A tyrosine lies among the strands of the target site, offering a binder an aromatic ring, a hydroxyl and a stretch of backbone to pair with. It belongs to YqfC, a sporulation protein from Bacillota, and the binder is a 124-residue nanobody. Every structure and outcome here is a model's prediction, untested by experiment.

Target sequence: MRKTKREKLAELFEMPKEVVLDTPKVTIYNNNQLCIENHGGIIEYTDEHISLKTIEKTISINGKNLELRVITDIDVQIEGEISKIEWGN

Starting nanobody: QVKLEESGGGSVQTGGSLRLTCAASGRTSSITATGWFRQAPGKEREFVSGILGSGDGKGYADSVKGRFTISRDNAKNTVDLQMNSLKPEDTAIYYCAATTSSRIRMRPDGFDYWGQGTQVTVSS

Here is the predicted structure of the unmutated complex.
Amino acid sequence: MRKTKREKLAELFEMPKEVVLDTPKVTIYNNNQLCIENHGGIIEYTDEHISLKTIEKTISINGKNLELRVITDIDVQIEGEISKIEWGN
Amino acid sequence: QVKLEESGGGSVQTGGSLRLTCAASGRTSSITATGWFRQAPGKEREFVSGILGSGDGKGYADSVKGRFTISRDNAKNTVDLQMNSLKPEDTAIYYCAATTSSRIRMRPDGFDYWGQGTQVTVSS
Repeated sequence: MRKTKREKLAELFEMPKEVVLDTPKVTIYNNNQLCIENHGGIIEYTDEHISLKTIEKTISINGKNLELRVITDIDVQIEGEISKIEWGN
Repeated sequence: QVKLEESGGGSVQTGGSLRLTCAASGRTSSITATGWFRQAPGKEREFVSGILGSGDGKGYADSVKGRFTISRDNAKNTVDLQMNSLKPEDTAIYYCAATTSSRIRMRPDGFDYWGQGTQVTVSS
């Protein structure tokens, strides 16, 4: 079983695993696909708007026909016609 | 393996309130999202509100934001839609729907389990 990114960071910095929080990472593929890692939970979800909290700022995605695929408790994939990505509180 | 039953529909005057309840039975722990949809005569079924099976994620159609509130009670396996400030254009059959898929789409084609529907009528 491979270690999570959080577990790897905890070992590198010699910190308890439950204390280490990663910054969010947004990866864009194929024009219409996002992967968001290290989110703190979904706030709002419609087929036109998805927002997620993080340790820093809220990430908001606007578009059409949005689909959410939950990969882990802190990682999601979003597909659809994505028109805008914002960081803001 | 999931069964849904709506209740709480009825007739009210403009400005009134109704509370819809969707009771789920069967493999309810597998539900990843529950949604409320509505269909007025001659129109396609449309999204009203949705709530994720766990966590705090929820969403509303623009036409109902600020007036409707969705909530989940895990102990009762229910999802409620509190509808305030009702308007004649809210008149429709309201459907509860659920999915067990890890791919969640807040659209009618994203849900596999449906209730029978409950009529909401708002008179002017």

Numbering runs sequentially along each chain, rather than by an antibody scheme. The tyrosine is the target's Tyr45, and the nanobody's CDR2 and CDR3 loops both reach it. CDR2 follows the backbone from the target's Ile42 to Tyr45, while CDR3 also covers its Asn65 to Val70. Every replacement is in the nanobody and is made on the incumbent, the best design so far, which gives way only to a mutant that ranks better.

The first mutant pairs L52N in CDR2 with R103D in CDR3, and it ranks far worse. Leu52 rests against the target's Ile42 and Tyr45, and Arg103 against its Glu67 and Arg69. With the replacements, no reliable complex emerges. Asparagine may be too polar for its greasy neighbours, or aspartate may be repelled by Glu67.

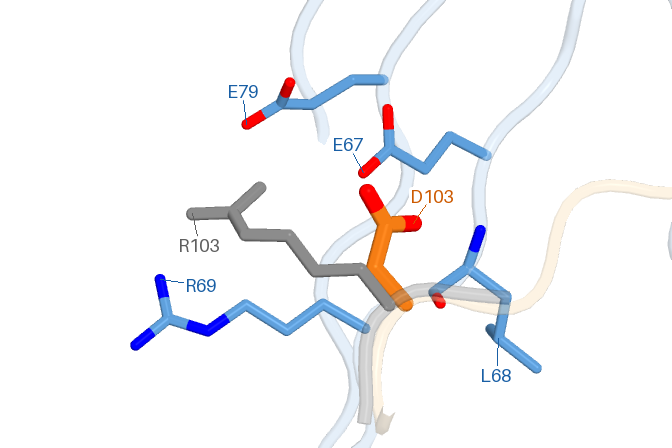
R103D overlaid on the earlier pose near Glu67, Arg69 and Glu79, with the old side chain gray, the new one orange and target residues blue. These views use one predicted model apiece and draw its polar contacts as dashes; the text counts only contacts that most of the models share.

L52F and G57K, both in CDR2, also rank far worse, with no dependable placement on the target. Gly57 normally hydrogen-bonds backbone to backbone with the target's Ile42. Both replacements add bulk near that residue, so crowding is plausible.

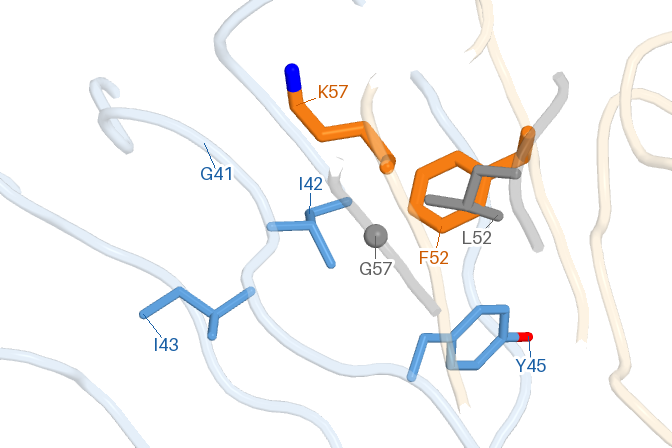
G57K and L52F beside the target's Ile42, Ile43 and Tyr45.

Combining K58P in CDR2 with P108L in CDR3 gives a mutant that ranks better and becomes the incumbent. Lys58 paired with the backbone of the target's Ile43 and Tyr45. Proline, which has no amide hydrogen, keeps only the Tyr45 bond, and position 108 has no lasting contact before or after. The nanobody's Leu52 gains contact with the target's Leu68, while its Phe47 leaves Thr46, Ser102 loses a backbone bond to Val70 and Arg103 eases off Arg69. These contacts do not explain the gain, though proline might stiffen CDR2 in a useful shape.

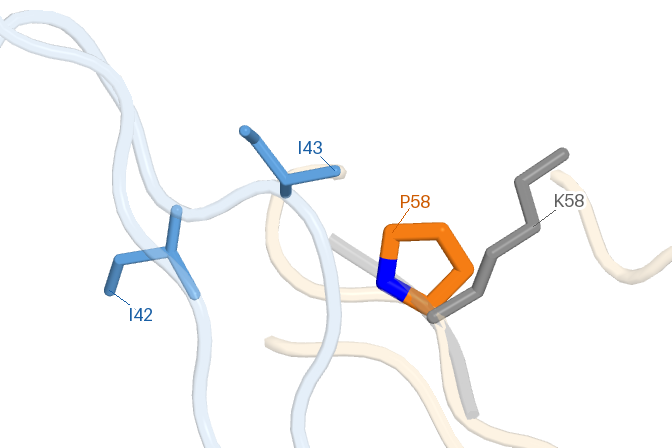
K58P next to the target's Ile42 and Ile43.

R103K and R105W, together in CDR3, rank far worse. In the incumbent, Arg103 forms salt bridges with the target's Glu67 and Glu79, and Arg105 lies against Glu67. The mutant cannot be placed with confidence. Lysine keeps the charge but shortens the reach, while tryptophan puts a bulky, neutral ring by an acidic patch, and either could be responsible.

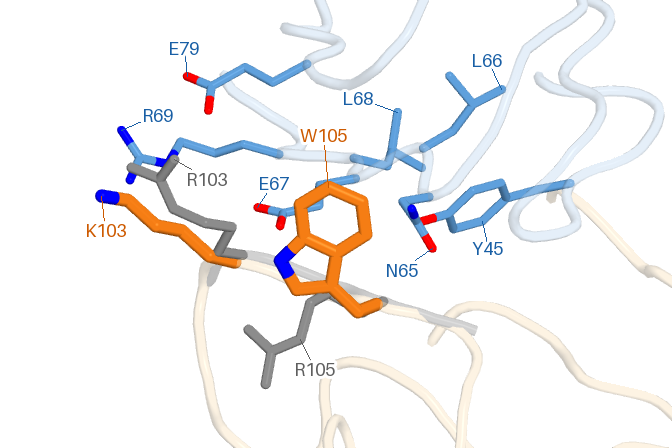
R105W and R103K overlaid on the earlier pose, near the target's Glu67, Arg69 and Glu79.

With D56N in CDR2 and I104T in CDR3, the design ranks better, and both are carried forward. Ile104 leaned on the target's Tyr45 and used its backbone to hydrogen-bond with Tyr45 and Leu68. Threonine keeps all this, and its hydroxyl adds bonds to Tyr45 and the Leu68 backbone. Position 56 only grazes the target either way, and the nanobody's Leu52 slips off Ile42. The hydroxyl is the more visible explanation, but removing the charge at 56 may also count.

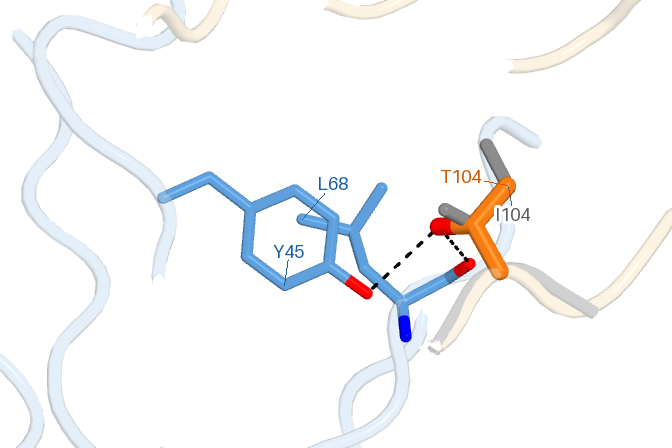
I104T with the target's Tyr45 and Leu68.

The CDR3 pair S102F and T104I ranks far worse. Ser102 lay against the target's Arg69, whereas phenylalanine makes a backbone bond with Val70. Isoleucine at 104 gives up the hydroxyl's bonds. The whole pose shifts, with the nanobody's Leu52 trading Tyr45 for Ile42 and its Arg107 losing a salt bridge to the target's Asp47. The new backbone bond apparently cannot offset these losses.

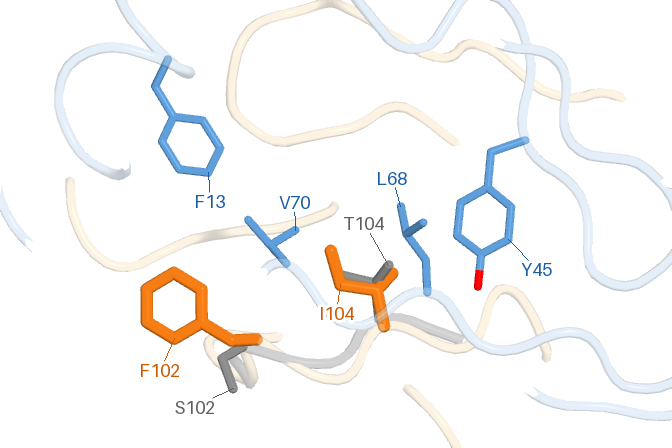
T104I and S102F, with the old binder overlaid on the new pose, near the target's Tyr45, Leu68 and Val70.

G59Y, alone in CDR2, ranks far worse. Gly59 just skims the target's Glu44, Tyr45 and Thr46, and with tyrosine there the model finds no convincing complex. A residue with little contact can still matter, perhaps here because it lets the chains lie close.

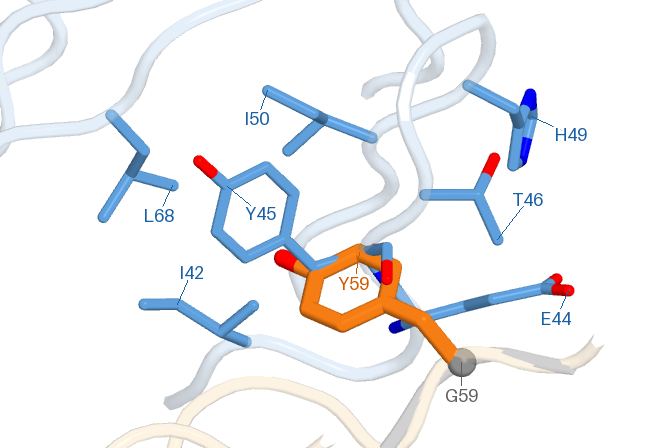
G59Y overlaid on the earlier pose, near the target's Glu44, Tyr45 and Thr46.

Nearby, G57F likewise ranks far worse. Glycine's backbone bond to the target's Ile42 gives way to an uncertain pose. Glycine takes little room and allows backbone angles that other residues resist, and phenylalanine may forfeit either advantage.

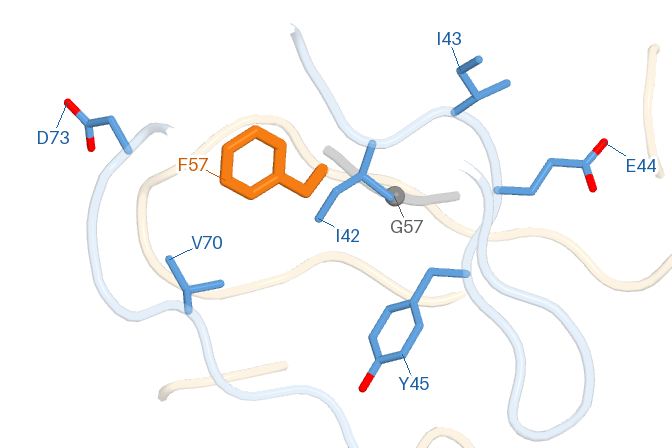
G57F among the target's Ile42, Ile43, Glu44 and Tyr45.

Back in CDR3, R105Y ranks far worse and leaves no trustworthy complex. Arg105 lies along the target's Glu67, and a long, flexible, positive side chain probably suits that acidic spot better than a stiff, neutral ring.

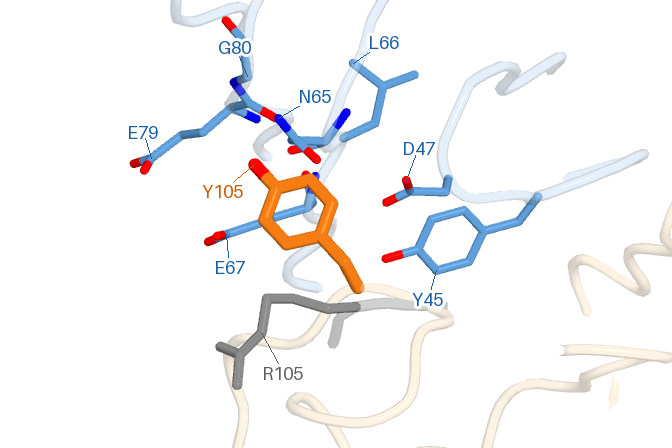
R105Y overlaid on the earlier pose, near the target's Asn65, Leu66 and Glu67.

A mutant carrying R105K and R107W in CDR3 ranks far worse too. The incumbent's Arg107 touches the target's Asp47 and Asn65 and forms salt bridges with Asp47 and Glu67. Tryptophan cannot make those bridges, which may be why the pose becomes unreliable, though lysine's shorter reach toward Glu67 could contribute.

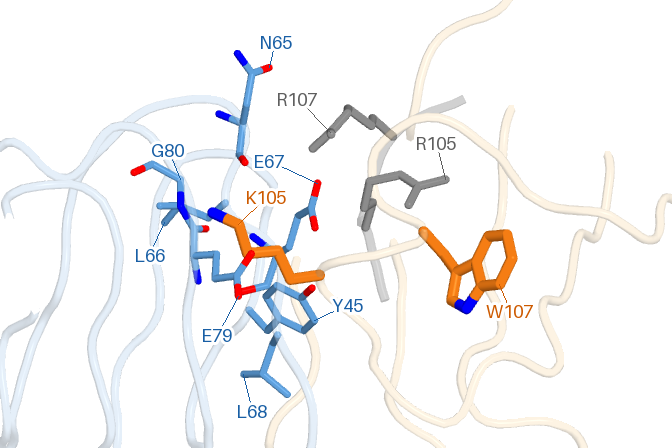
R105K and R107W overlaid on the earlier pose, near the target's Asn65, Glu67 and Glu79.

N56Q in CDR2 ranks better and takes over as the incumbent. Asn56 only brushed the target's Ile42, but glutamine hydrogen-bonds to that residue's backbone, and the nanobody's Leu52 settles against Ile42 again. The amide chemistry is unchanged, so the extra methylene seems to supply the reach that was missing.

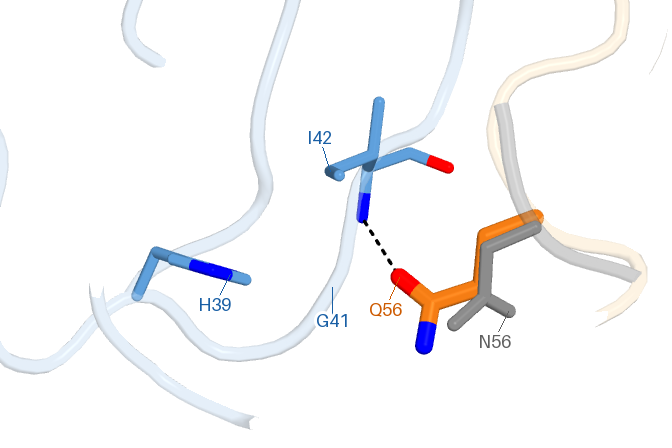
N56Q beside the target's His39, Gly41 and Ile42.

Pairing P58V in CDR2 with T104Q in CDR3 yields a design that ranks far worse. Valine restores the backbone bond to the target's Ile43, and the nanobody's Arg105 gains a salt bridge with Glu67. However, Gln104 lacks threonine's side-chain bonds to Tyr45 and Leu68, and Gln56 lets go of Ile42. Being polar may not be enough at 104, where a short side chain seems to put its hydroxyl in just the place to bond. Losing proline could also cost something.

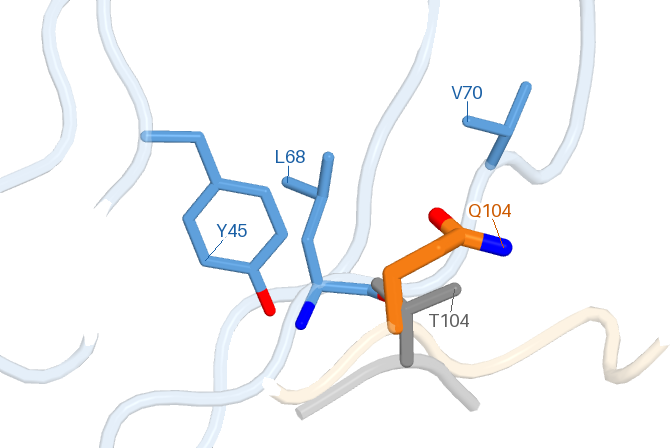
T104Q with the target's Tyr45, Leu68 and Val70.

L52K in CDR2 ranks far worse. Leucine's contact with the target's Ile42 and Tyr45 is replaced by a complex the model cannot settle. Burying a charge against those largely nonpolar side chains is probably too costly.

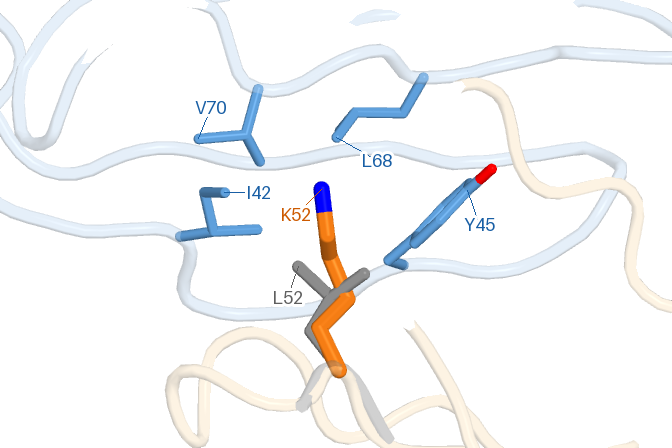
L52K overlaid on the earlier pose, near the target's Ile42, Tyr45 and Leu68.

L52I ranks about the same as the incumbent, so leucine stays. Isoleucine nestles against the target's Ile42 and Tyr45 just as leucine does. The position appears to accept different branching when size and hydrophobicity are preserved.

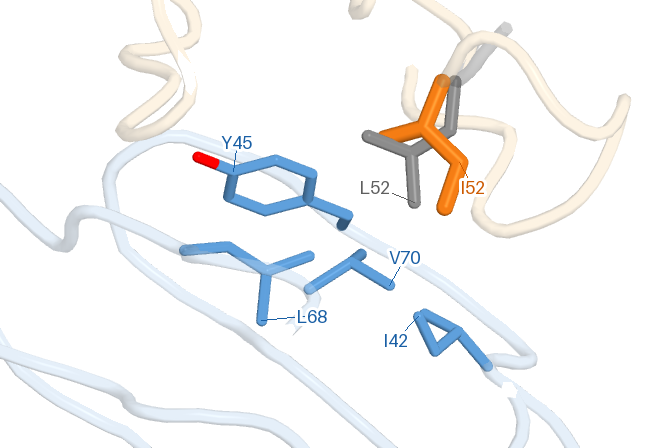
L52I with the target's Ile42, Tyr45 and Leu68.

Putting G57I into CDR2 makes the design rank far worse. Isoleucine touches the target's Ile42 but loses glycine's backbone bond to it, and the nanobody's Leu52 and Gln56 both lose their hold on Ile42. As with phenylalanine, a side chain here seems to disturb the loop's close fit.

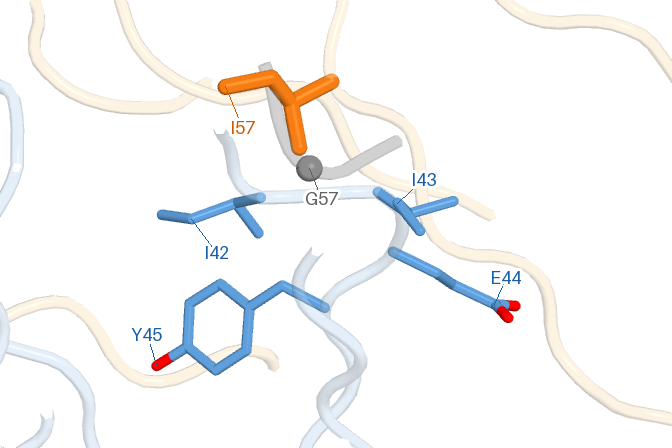
G57I beside the target's Ile42, Ile43 and Tyr45.

The adjacent CDR2 replacements P58M and G59V rank far worse, with no credible pose. Pro58 bonds to the backbone of the target's Tyr45, and Gly59 passes close by. Methionine may loosen the loop, or valine may crowd the strand.

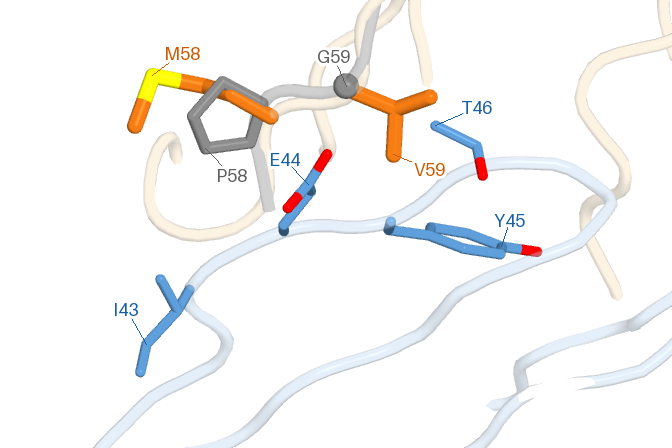
G59V and P58M overlaid on the earlier pose, along the target's Ile43 to Thr46.

G59S in CDR2 with R105K in CDR3 ranks far worse. Serine goes beyond glycine's light touch, bonding to the backbone of the target's Tyr45 and contacting Thr46. Lysine meets Glu67 as arginine did, and the nanobody's Arg107 loses some contact with Asp47. These small changes do not account for so large a drop.

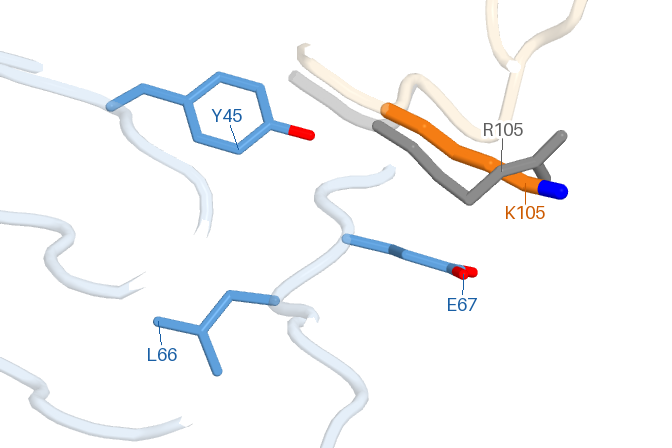
R105K near the target's Tyr45, Leu66 and Glu67.

G57P in CDR2 alongside T104I in CDR3 ranks far worse, and its placement is unreliable. Proline constrains the backbone where glycine bonds to the target's Ile42, while isoleucine removes the hydroxyl that engages Tyr45 and Leu68. Both loops may therefore lose some grip.

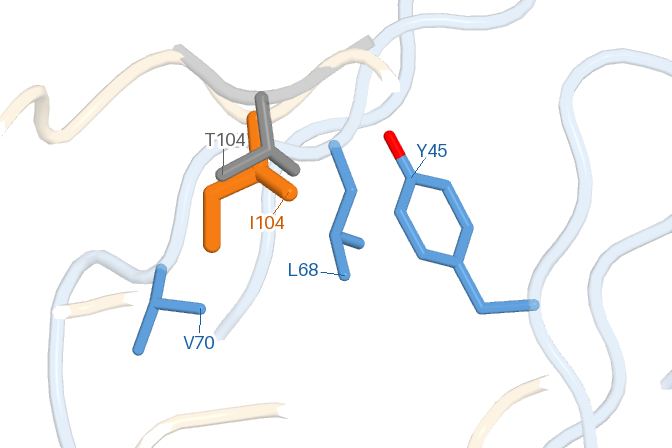
T104I with the target's Tyr45, Leu68 and Val70.

L52F in CDR2 combined with R105Y in CDR3 ranks far worse. Rings replace the leucine against the target's Ile42 and Tyr45 and the arginine against Glu67, and no firm pose results. R105Y had this effect alone, so the mutant says little about phenylalanine at 52.

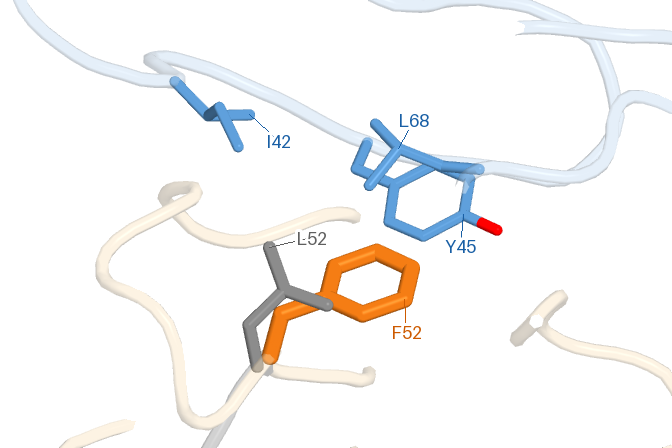
L52F overlaid on the earlier pose, near the target's Ile42, Tyr45 and Leu68.

The best design overall is the one completed by N56Q, which differs from the start by D56Q, K58P, I104T and P108L. It ranks far better than the starting nanobody, and its interface is predicted with confidence.

Final nanobody: QVKLEESGGGSVQTGGSLRLTCAASGRTSSITATGWFRQAPGKEREFVSGILGSGQGPGYADSVKGRFTISRDNAKNTVDLQMNSLKPEDTAIYYCAATTSSRTRMRLDGFDYWGQGTQVTVSS

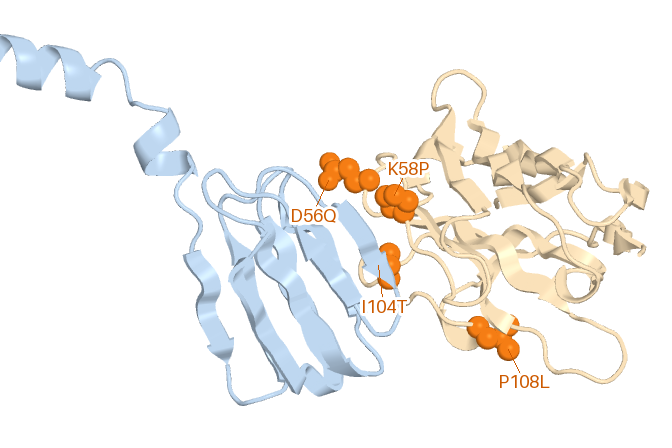
The final complex, with the target pale blue, the binder pale orange and the side chains changed from the start as orange spheres.

The predictions favor a binder that pairs with this target's backbone at Ile42, Tyr45 and Leu68 and surrounds Tyr45 with well-fitted side chains. On the nanobody, that means leucine or isoleucine at 52, glutamine at 56 to reach Ile42, and glycine at 57 and 59. Threonine at 104 and proline at 58 also belong to the favored design, though neither was tested alone. Met106, never varied, covers Tyr45 and Thr46.

Around that centre, the modelled interface matches the target's acids with positive residues: framework Lys65 meets Glu44, Arg103 meets Glu79, Arg105 lies on Glu67, and Arg107 bridges Asp47 and Glu67. The predictions argue against a positive charge at 52, bulky side chains at 57 or 59, and tyrosine at 105. Every mutant that gave up Thr104 or one of these arginines also ranked far worse, so they are best kept.